Biochemist: The target is a DUF4352 domain-containing protein from Streptomyces, with this sequence: MRHTPAAATAVLLLAGLAACGTRADGGSTSASASPEPSISSSTPNTEPTETAPTVWAMGESWAFESTGQDNYQGDVAVLDYKQGIKSVVSASEESGTEGYEWAYIELKTCSITGTFIADWTPWSLAYTDGSRVDPSSTTYRDFPKPEYPGETTLTSGKCVRGKLVFAVPSDSRPDTVVYAPFGLDIPQEWTVPTTG

The starting binder is this nanobody: QVQLQESGGGLVQAGDSLRLSCAASGRSFRRYPVGWFRQAPGKEREFVAASGIVDYYADSVKGRFTISRNNAKNTVYLQMNSLKPEDTAVYYCVANRGSGGGNPEDPSSYDYWGQGTQVTVSS

Co-folded model of the target and the binder:
Amino acid sequence: MRHTPAAATAVLLLAGLAACGTRADGGSTSASASPEPSISSSTPNTEPTETAPTVWAMGESWAFESTGQDNYQGDVAVLDYKQGIKSVVSASEESGTEGYEWAYIELKTCSITGTFIADWTPWSLAYTDGSRVDPSSTTYRDFPKPEYPGETTLTSGKCVRGKLVFAVPSDSRPDTVVYAPFGLDIPQEWTVPTTG
Amino acid sequence: QVQLQESGGGLVQAGDSLRLSCAASGRSFRRYPVGWFRQAPGKEREFVAASGIVDYYADSVKGRFTISRNNAKNTVYLQMNSLKPEDTAVYYCVANRGSGGGNPEDPSSYDYWGQGTQVTVSS
């Protein structure tokens, strides 16, 4: 397996005071994880990953860099997770499995330099029992906006931001959001808050 | 649950072109990281090309082969130009569910494999 670990030090501080019930809108800033170790992750694919974090709080950004034949650098953050989203078609009907409901993550992906594709395929939800849920292959007009694009080319300095929808079991919450694009060695995860 | 079916193989002369197609079907329809491997008689499976956030190619085919996809038709293609006898092999379409990272060149990165289509290039 070709490696090249990735690390990120971008600090995205979102204000989410404990006093406000911590489910204050997407403005959560509990990421007081000051980036004192931020200097440990200057190039995601060439730095030792054993010292760099691979699990992030909501709102924190991870920067990555290609290896091999193409040159690109980007960053990505999971900004929010919501479960129990309503739609005219239920998640149970769409999935064919009872006890399911809609959820979304809100994502932001930017190219720092170079060109690469942002799409749904690297994203999944991971559960403590080892199961994974992929994004819904179907979207409905009443899903929350803006939609994270199904496929778009990012060129230097451009970003996309939007929501990506999942059909999930209604009686559980995922442990993490996983970003594992093909060609990058180390998956990155964002912890899903236990409430919110 | 995903089924992959290749088509477009055949017998051609050195220097010719061929386009392989791979149609995916199944209830869980979404875009996957997709690729192509090949296996010549008596040899191990060999990476050819994959489509991820960028396209990946084996050195032996770079500049001659092009991977592409039509997501509306759930189909991936391999355009093979300037074919050589060394390209003779069974070509397999492969797909990853996208739930984990991986090395495009590693066969273990792919959850789904087609049955293969024979490409024979005569000198």
């Amino acid at each position: 397996m070709r490696h090249t670990p990735a690390a990120a030090t971008a600090v995205l501080l979102l204000a989410g005071l404990a006093a406000c019930g911590t489910r204050a809108d997407g403005g959560s800033t509990s990421a007081s994880a000051s980036p004192e170790p931020s200097i440990s992750s200057s190039t995601p694919n060439t730095e030792p990953t054993e010292t760099a974090p691979t699990v992030w709080a909501m709102g924190e950004s991870w920067a990555f860099e290609s290896t091999g034949q193409d040159n690109y650098q980007g960053d990505v953050a999971v900004l929010d997770y919501k479960q129990g989203i309503k739609s005219v078609v239920s998640a149970s009907e769409e999935s064919g499995t009872e006890g399911y409901e809609w959820a979304y993550i809100e994502l932001k992906t930017c190219s720092i330099t170079g060109t690469f594709i942002a799409d749904w395929t690297p994203w999944s939800l991971a559960y403590t029992d080892g199961s994974r849920v992929d994004p819904s292959s179907t979207t409905y007009r009443d899903f929350p906006k803006p939609e994270y694009p199904g496929e778009t080319t990012l060129t230097s300095g451009k970003c996309v931001r939007g929501k990506l929808v999942f059909a999930v079991p209604s009686d559980s919450r995922p442990d993490t959001v996983v970003y594992a694009p093909f060609g990058l060695d180390i998956p990155q995860e964002w912890t899903v808050p236990t409430t919110g | 649950q995903v089924q992959l079916q290749e088509s477009g193989g055949g017998l051609v002369q050195a220097g010719d072109s061929l386009r392989l197609s791979c149609a995916a079907s199944g209830r869980s329809f979404r875009r996957y990281p997709v690729g192509w491997f090949r296996q010549a008689p008596g040899k191990e499976r060999e990476f050819v090309a994959a489509s991820g956030i960028v396209d990946y190619y084996a050195d032996s085919v770079k500049g001659r082969f092009t991977i592409s996809r039509n997501n509306a038709k759930n189909t991936v293609y391999l355009q093979m130009n300037s074919l050589k006898p060394e390209d003779t092999a069974v070509y397999y379409c492969v797909a990853n569910r996208g739930s984990g990272g991986g090395n495009p060149e590693d066969p273990s990165s792919y959850d789904y494999w087609g049955q293969g289509t024979q490409v024979t290039v005569s000198s």

Structural biologist: Every structure and outcome we discuss is a model's prediction, not an experimental measurement.

Biochemist: Numbering sequentially along each chain, the first step is Y56Q/G101A in the nanobody. Does it make a stronger binder, a weaker one, or no difference?

Structural biologist: A weaker binder, by prediction, so the starting design remains our template, the best design so far. In it, Y56 of CDR2 hydrogen-bonds to the backbone of target F182, while G101 of CDR3 grazes target A180, P181 and L184. The variant cannot be placed reliably on the target, and neither edit can be blamed alone.

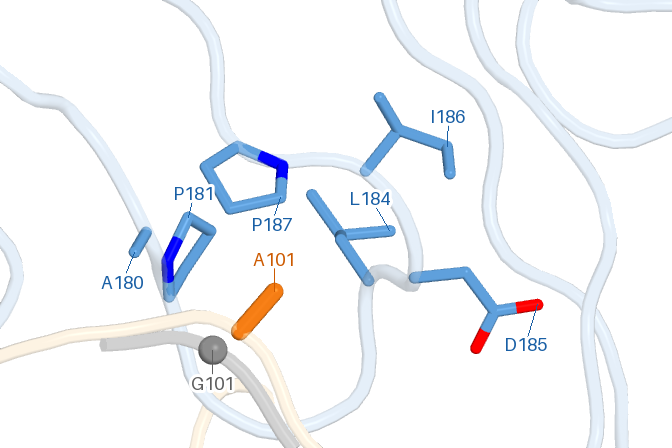
G101A is overlaid on the template's pose near target A180, P181 and L184, with the old residue gray, the new one orange and the target's residues blue. In every panel, a dashed line is a polar contact in that particular model; some don't hold up in repeat predictions, and the text doesn't count them.

Biochemist: Is R30K expected to enhance affinity or reduce it?

Structural biologist: It is expected to do neither, and the template keeps arginine. R30 in CDR1 only brushes target W120, T121, P135 and S137, and lysine brushes just T121. The charge is preserved and the contacts are faint, so there is probably little to lose.

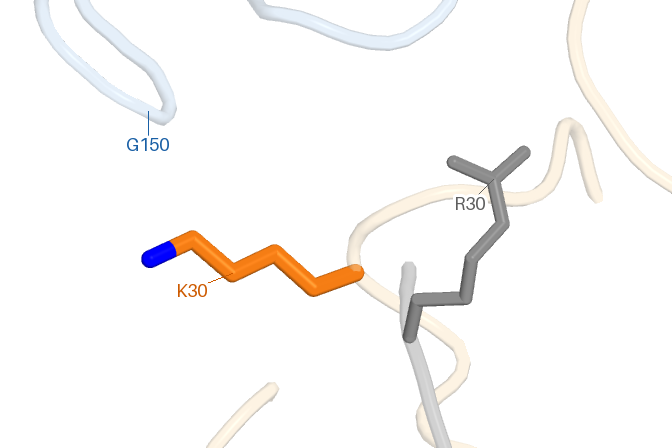
R30K is shown with target G150, the old binder superimposed on the new pose.

Biochemist: What does G100P do to target engagement?

Structural biologist: The predicted engagement is about the same, so glycine stays. G100 in CDR3 skims target A180, whereas proline rests against target R132 and P187. Binder I53 also gains packing against target F64, P181 and L184, yet the added contacts bring no clear benefit.

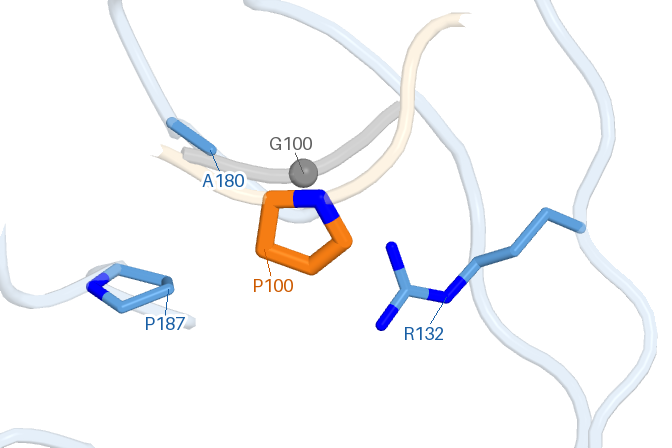
G100P is shown with target R132, A180 and P187.

Biochemist: Tell me whether R97Y improves affinity.

Structural biologist: No, predicted affinity drops, and the edit is discarded. R97 in CDR3 is in marginal contact with target D134, and the tyrosine variant has no dependable pose. Losing a positive charge near that carboxylate may be the cost.

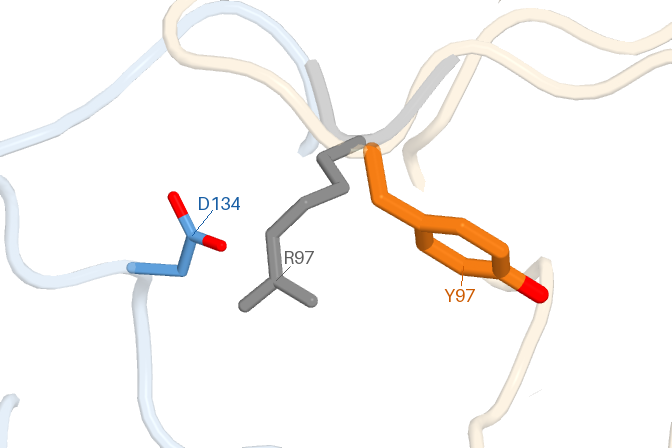
R97Y is overlaid on the template's pose beside target D134.

Biochemist: Would Y110S bind more weakly than the template, or more strongly?

Structural biologist: More weakly, the model predicts, so tyrosine stays. Y110 in CDR3 lies against target F182, and with serine the binder's placement becomes uncertain. A small polar side chain presumably cannot replace the broad surface that tyrosine offers the phenyl ring.

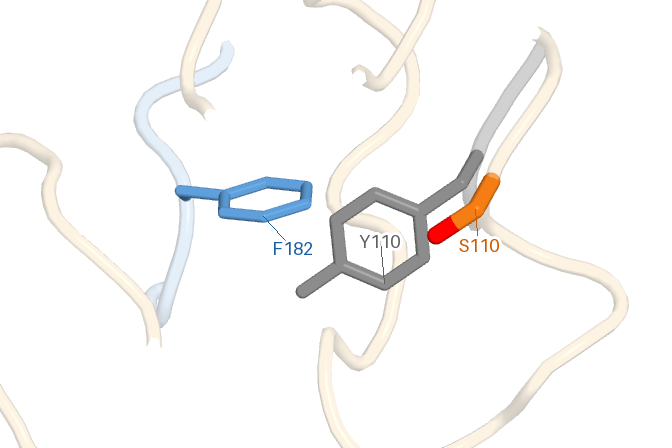
Y110S is overlaid on the template's pose beside target F182.

Biochemist: Where does N96L belong: stronger, weaker or unchanged?

Structural biologist: Essentially unchanged in predicted binding, and it is not adopted. Asparagine and leucine at this CDR3 position both pack against target F182, so simply making that contact more hydrophobic does not seem to be enough.

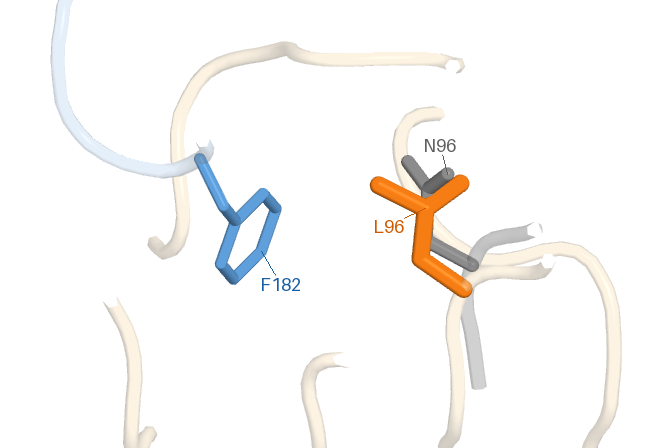
N96L is shown with target F182.

Biochemist: Should we expect R97I to raise affinity or lower it?

Structural biologist: It is expected to lower it, so the template stands. Arginine's light contact with target D134 gives way to a complex that cannot be modelled with confidence. An aromatic and an aliphatic replacement both fare worse, which suggests that the missing charge matters.

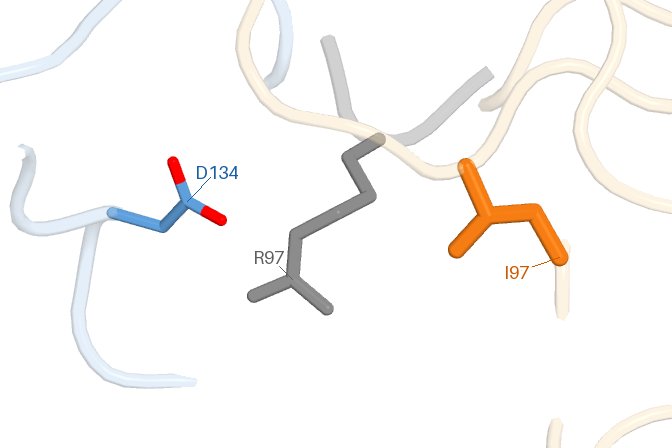
R97I is shown with target D134.

Biochemist: Predict the consequence of P33A for engagement.

Structural biologist: Stronger engagement is predicted, and this becomes the template. P33 in CDR1 sits against target T121 and F182, while alanine keeps only F182. The binder shifts, and its R31 trades a salt bridge with target E151 for one with target D134. Removing the rigid proline ring may let the loop settle differently.

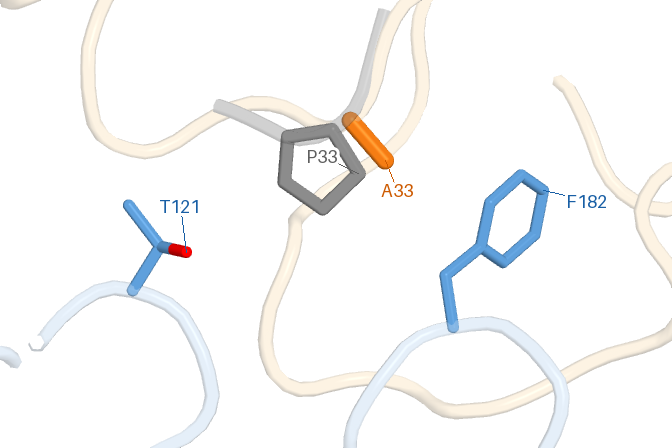
P33A is shown with target T121 and F182.

Biochemist: Does G102F improve the affinity of that template?

Structural biologist: No, computed affinity falls sharply, and glycine is retained. G102 in CDR3 makes a backbone-to-backbone hydrogen bond with target G183, whereas the variant has no trustworthy pose. Such a close approach of main chains probably leaves little room for a ring, or needs a conformation that glycine adopts more easily.

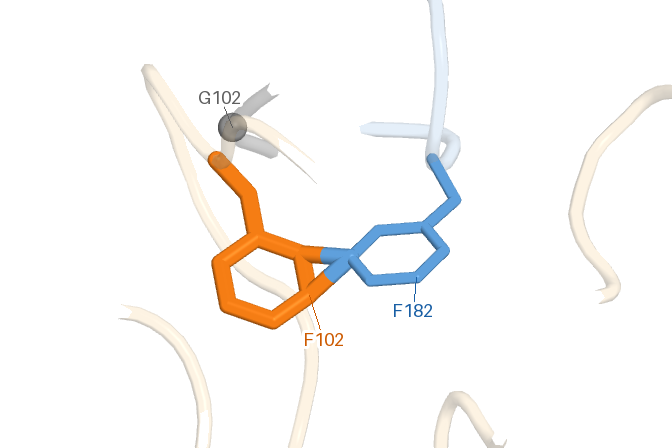
G102F is shown with target F182.

Biochemist: Would G98S be weaker or stronger than the template?

Structural biologist: Stronger, according to the prediction, and it is carried forward. G98 in CDR3 makes only glancing contact with target T121, P122, A180, P181 and F182. Serine packs against target T121 and forms a main-chain hydrogen bond with the backbone of target F182. The pose adjusts, and binder S99 loses its backbone bond to target T121, apparently a worthwhile exchange.

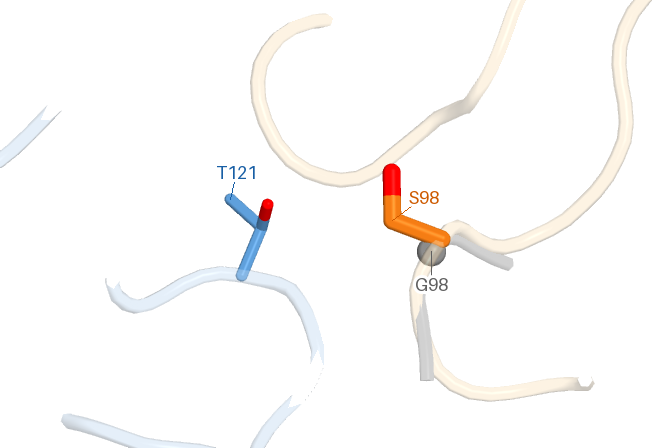
G98S is shown with target T121.

Biochemist: Sort N96V: stronger binder, weaker binder or no change?

Structural biologist: A far weaker binder is predicted, so the template stays as it is. N96 by now only grazes target F182, and valine packs against it. But the binder moves: its R31 loses a hydrogen bond to the backbone of target P135, and its S98 and S99 come away from target T121 and P122, respectively. Those losses plausibly outweigh the local gain.

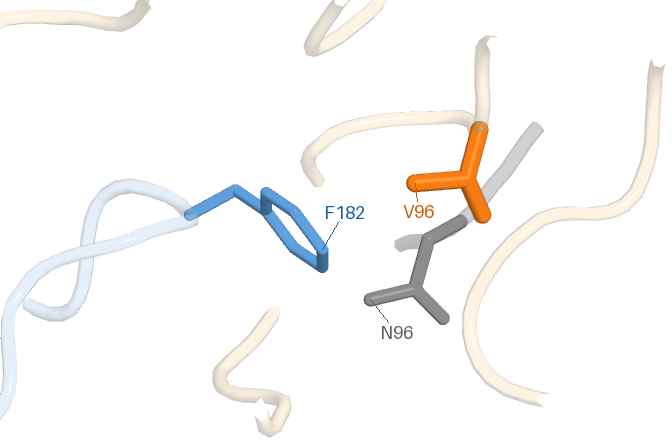
N96V is shown with target F182.

Biochemist: Is S28A/N96V expected to be enhancing or reducing?

Structural biologist: It is expected to enhance affinity, and both edits enter the template. Valine again turns a faint contact with target F182 into packing, this time without the shift or the losses. Position 28 in CDR1 has no persistent target contact as either serine or alanine. Comparison with the previous step points to S28A as the difference, but the contacts do not explain why, and its effect without valine is unknown.

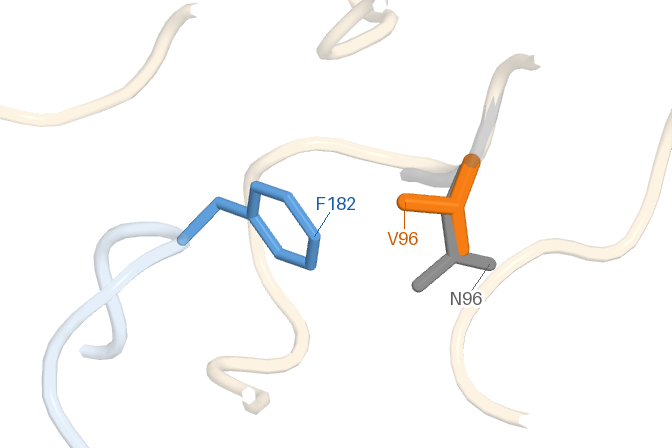
The N96V edit of S28A/N96V is shown with target F182.

Biochemist: How does D55L affect engagement?

Structural biologist: Modelled engagement is stronger, so leucine joins the template. D55 in CDR2 just reaches target D70, while leucine has no lasting contact with the target. Elsewhere, binder D59 gains a hydrogen bond to target Q69. The benefit may come from that bond, or from relieving repulsion between neighbouring carboxylates.

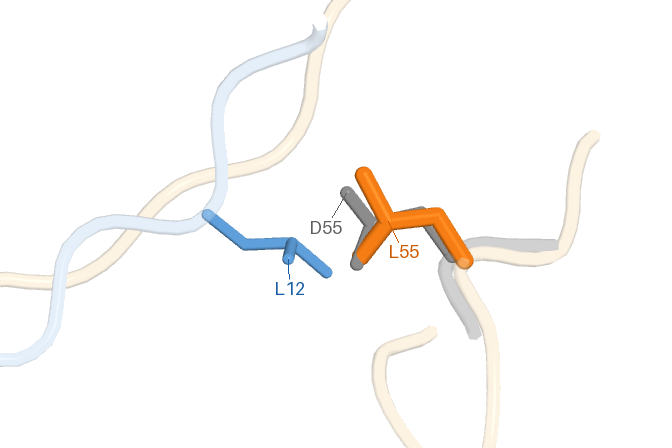
D55L is shown with target L12, the old binder superimposed on the new pose.

Biochemist: Can you tell me whether R97K improves affinity?

Structural biologist: No, predicted affinity holds steady, and arginine stays. In this template R97 forms a salt bridge with target D134, and lysine preserves it. Binder G102 also gains a backbone hydrogen bond with target L184, without evident benefit. Set beside tyrosine and isoleucine on the starting design, this suggests that positive charge is what position 97 needs.

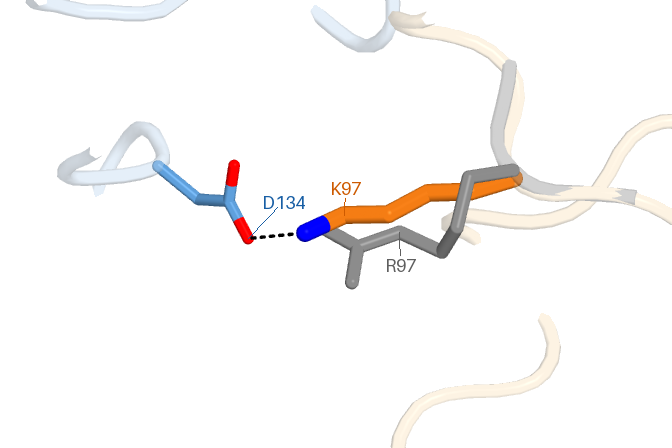
R97K is shown with target D134.

Biochemist: Would V54T bind more weakly or more strongly than the template?

Structural biologist: Probably neither, as the two are predicted to be roughly equal, and valine is kept. V54 in CDR2 lies against target Y72 and F116, while threonine holds only Y72. The pose changes, and binder D59 and K62 lose their hydrogen bonds to target Q69. Threonine's similar branched shape may suffice, and those bonds appear dispensable, which cautions against crediting the D59 bond in the D55L step.

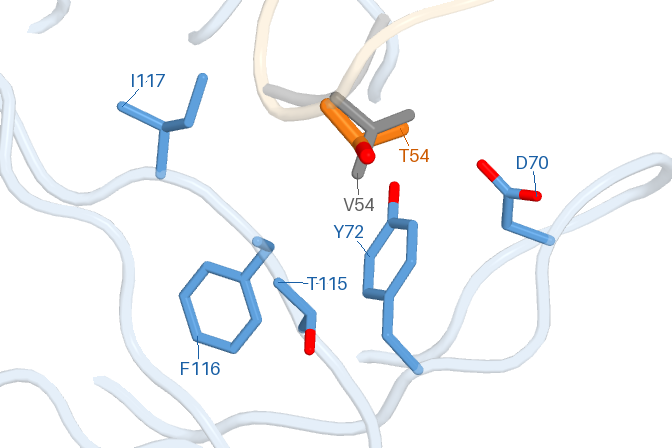
V54T is shown with target D70, Y72, T115, F116 and I117.

Biochemist: Which bin takes Y56I/G102R: stronger, weaker or unchanged?

Structural biologist: Much weaker in predicted binding, so neither edit is kept. Y56 packs against target G183, whereas isoleucine meets target F182. Arginine at 102 loses glycine's backbone bond with target G183 and merely brushes F182.

The binder also repositions. Its R31, A33 and I53 gain packing with target S137, T121 and G183, respectively. However, its R30 loses a salt bridge with target D119 and packing with T121, and its R31 loses the bond to the backbone of target P135. The result echoes G102F, although the effects of these two edits cannot be separated.

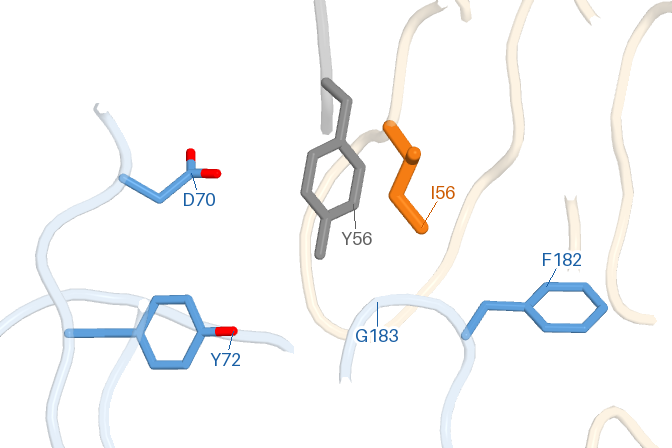
The Y56I edit of Y56I/G102R is shown with target D70, Y72, F182 and G183.

Biochemist: Is R31F expected to enhance or reduce affinity?

Structural biologist: It is expected to reduce it greatly, so arginine remains. R31 in CDR1 rests against target W120 and D134 and hydrogen-bonds to the backbone of target P135. Phenylalanine packs with target W120, P135 and S137, but its ring can neither donate that bond nor complement an acidic neighbour, which may explain the drop. Binder R30 and S99 also lose their packing with target T121 and P122, and binder D59 loses its bond to target Q69.

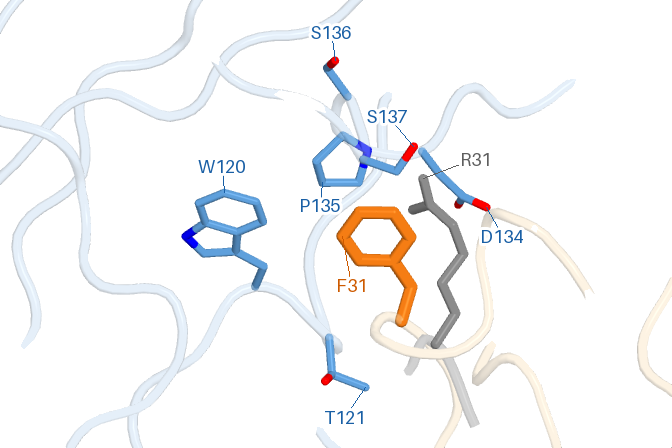
R31F is shown with target W120, T121, D134, P135, S136 and S137.

Biochemist: Which design is best overall?

Structural biologist: The template carrying S28A/P33A/D55L/N96V/G98S. It is predicted to bind far better than the starting design, and its interface is modelled with confidence. Its sequence is: QVQLQESGGGLVQAGDSLRLSCAASGRAFRRYAVGWFRQAPGKEREFVAASGIVLYYADSVKGRFTISRNNAKNTVYLQMNSLKPEDTAVYYCVAVRSSGGGNPEDPSSYDYWGQGTQVTVSS

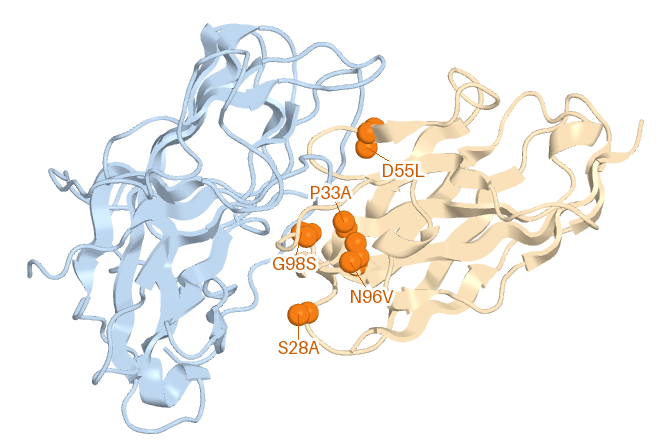
The whole final complex is shown with the target pale blue, the binder pale orange and the side chains that differ from the start as orange spheres.

Biochemist: What does this target want from a binder?

Structural biologist: The predictions favor close packing around target F182, supplied by binder A33, V96, P104, S109 and Y110. Alanine is preferred to proline at 33, and the aromatic tyrosine to serine at 110, while valine at 96 is favored only alongside S28A. Binder I53 and V54 add nonpolar contact with target Y72 and F116, though threonine is tolerated at 54.

They also favor small residues in CDR3 that let backbone meet backbone. Binder S98 bonds to target F182, binder G100 and G101 to target A180, and binder G102 to target G183. Proline is tolerated at 100, but 102 appears to need glycine's compactness.

Near the target's acidic residues, they favor positive side chains. Binder R30 pairs with target D119, arginine or lysine at 97 pairs with target D134, and binder R31 lies against that same aspartate while bonding to the backbone of target P135.

The choices to avoid, on these predictions, are uncharged hydrophobic replacements at binder positions 31 and 97, bulk at 102, loss of the ring at 110, and an acid at 55 near target D70. Extra packing at one position is a poor guide unless the rest of the modelled interface holds.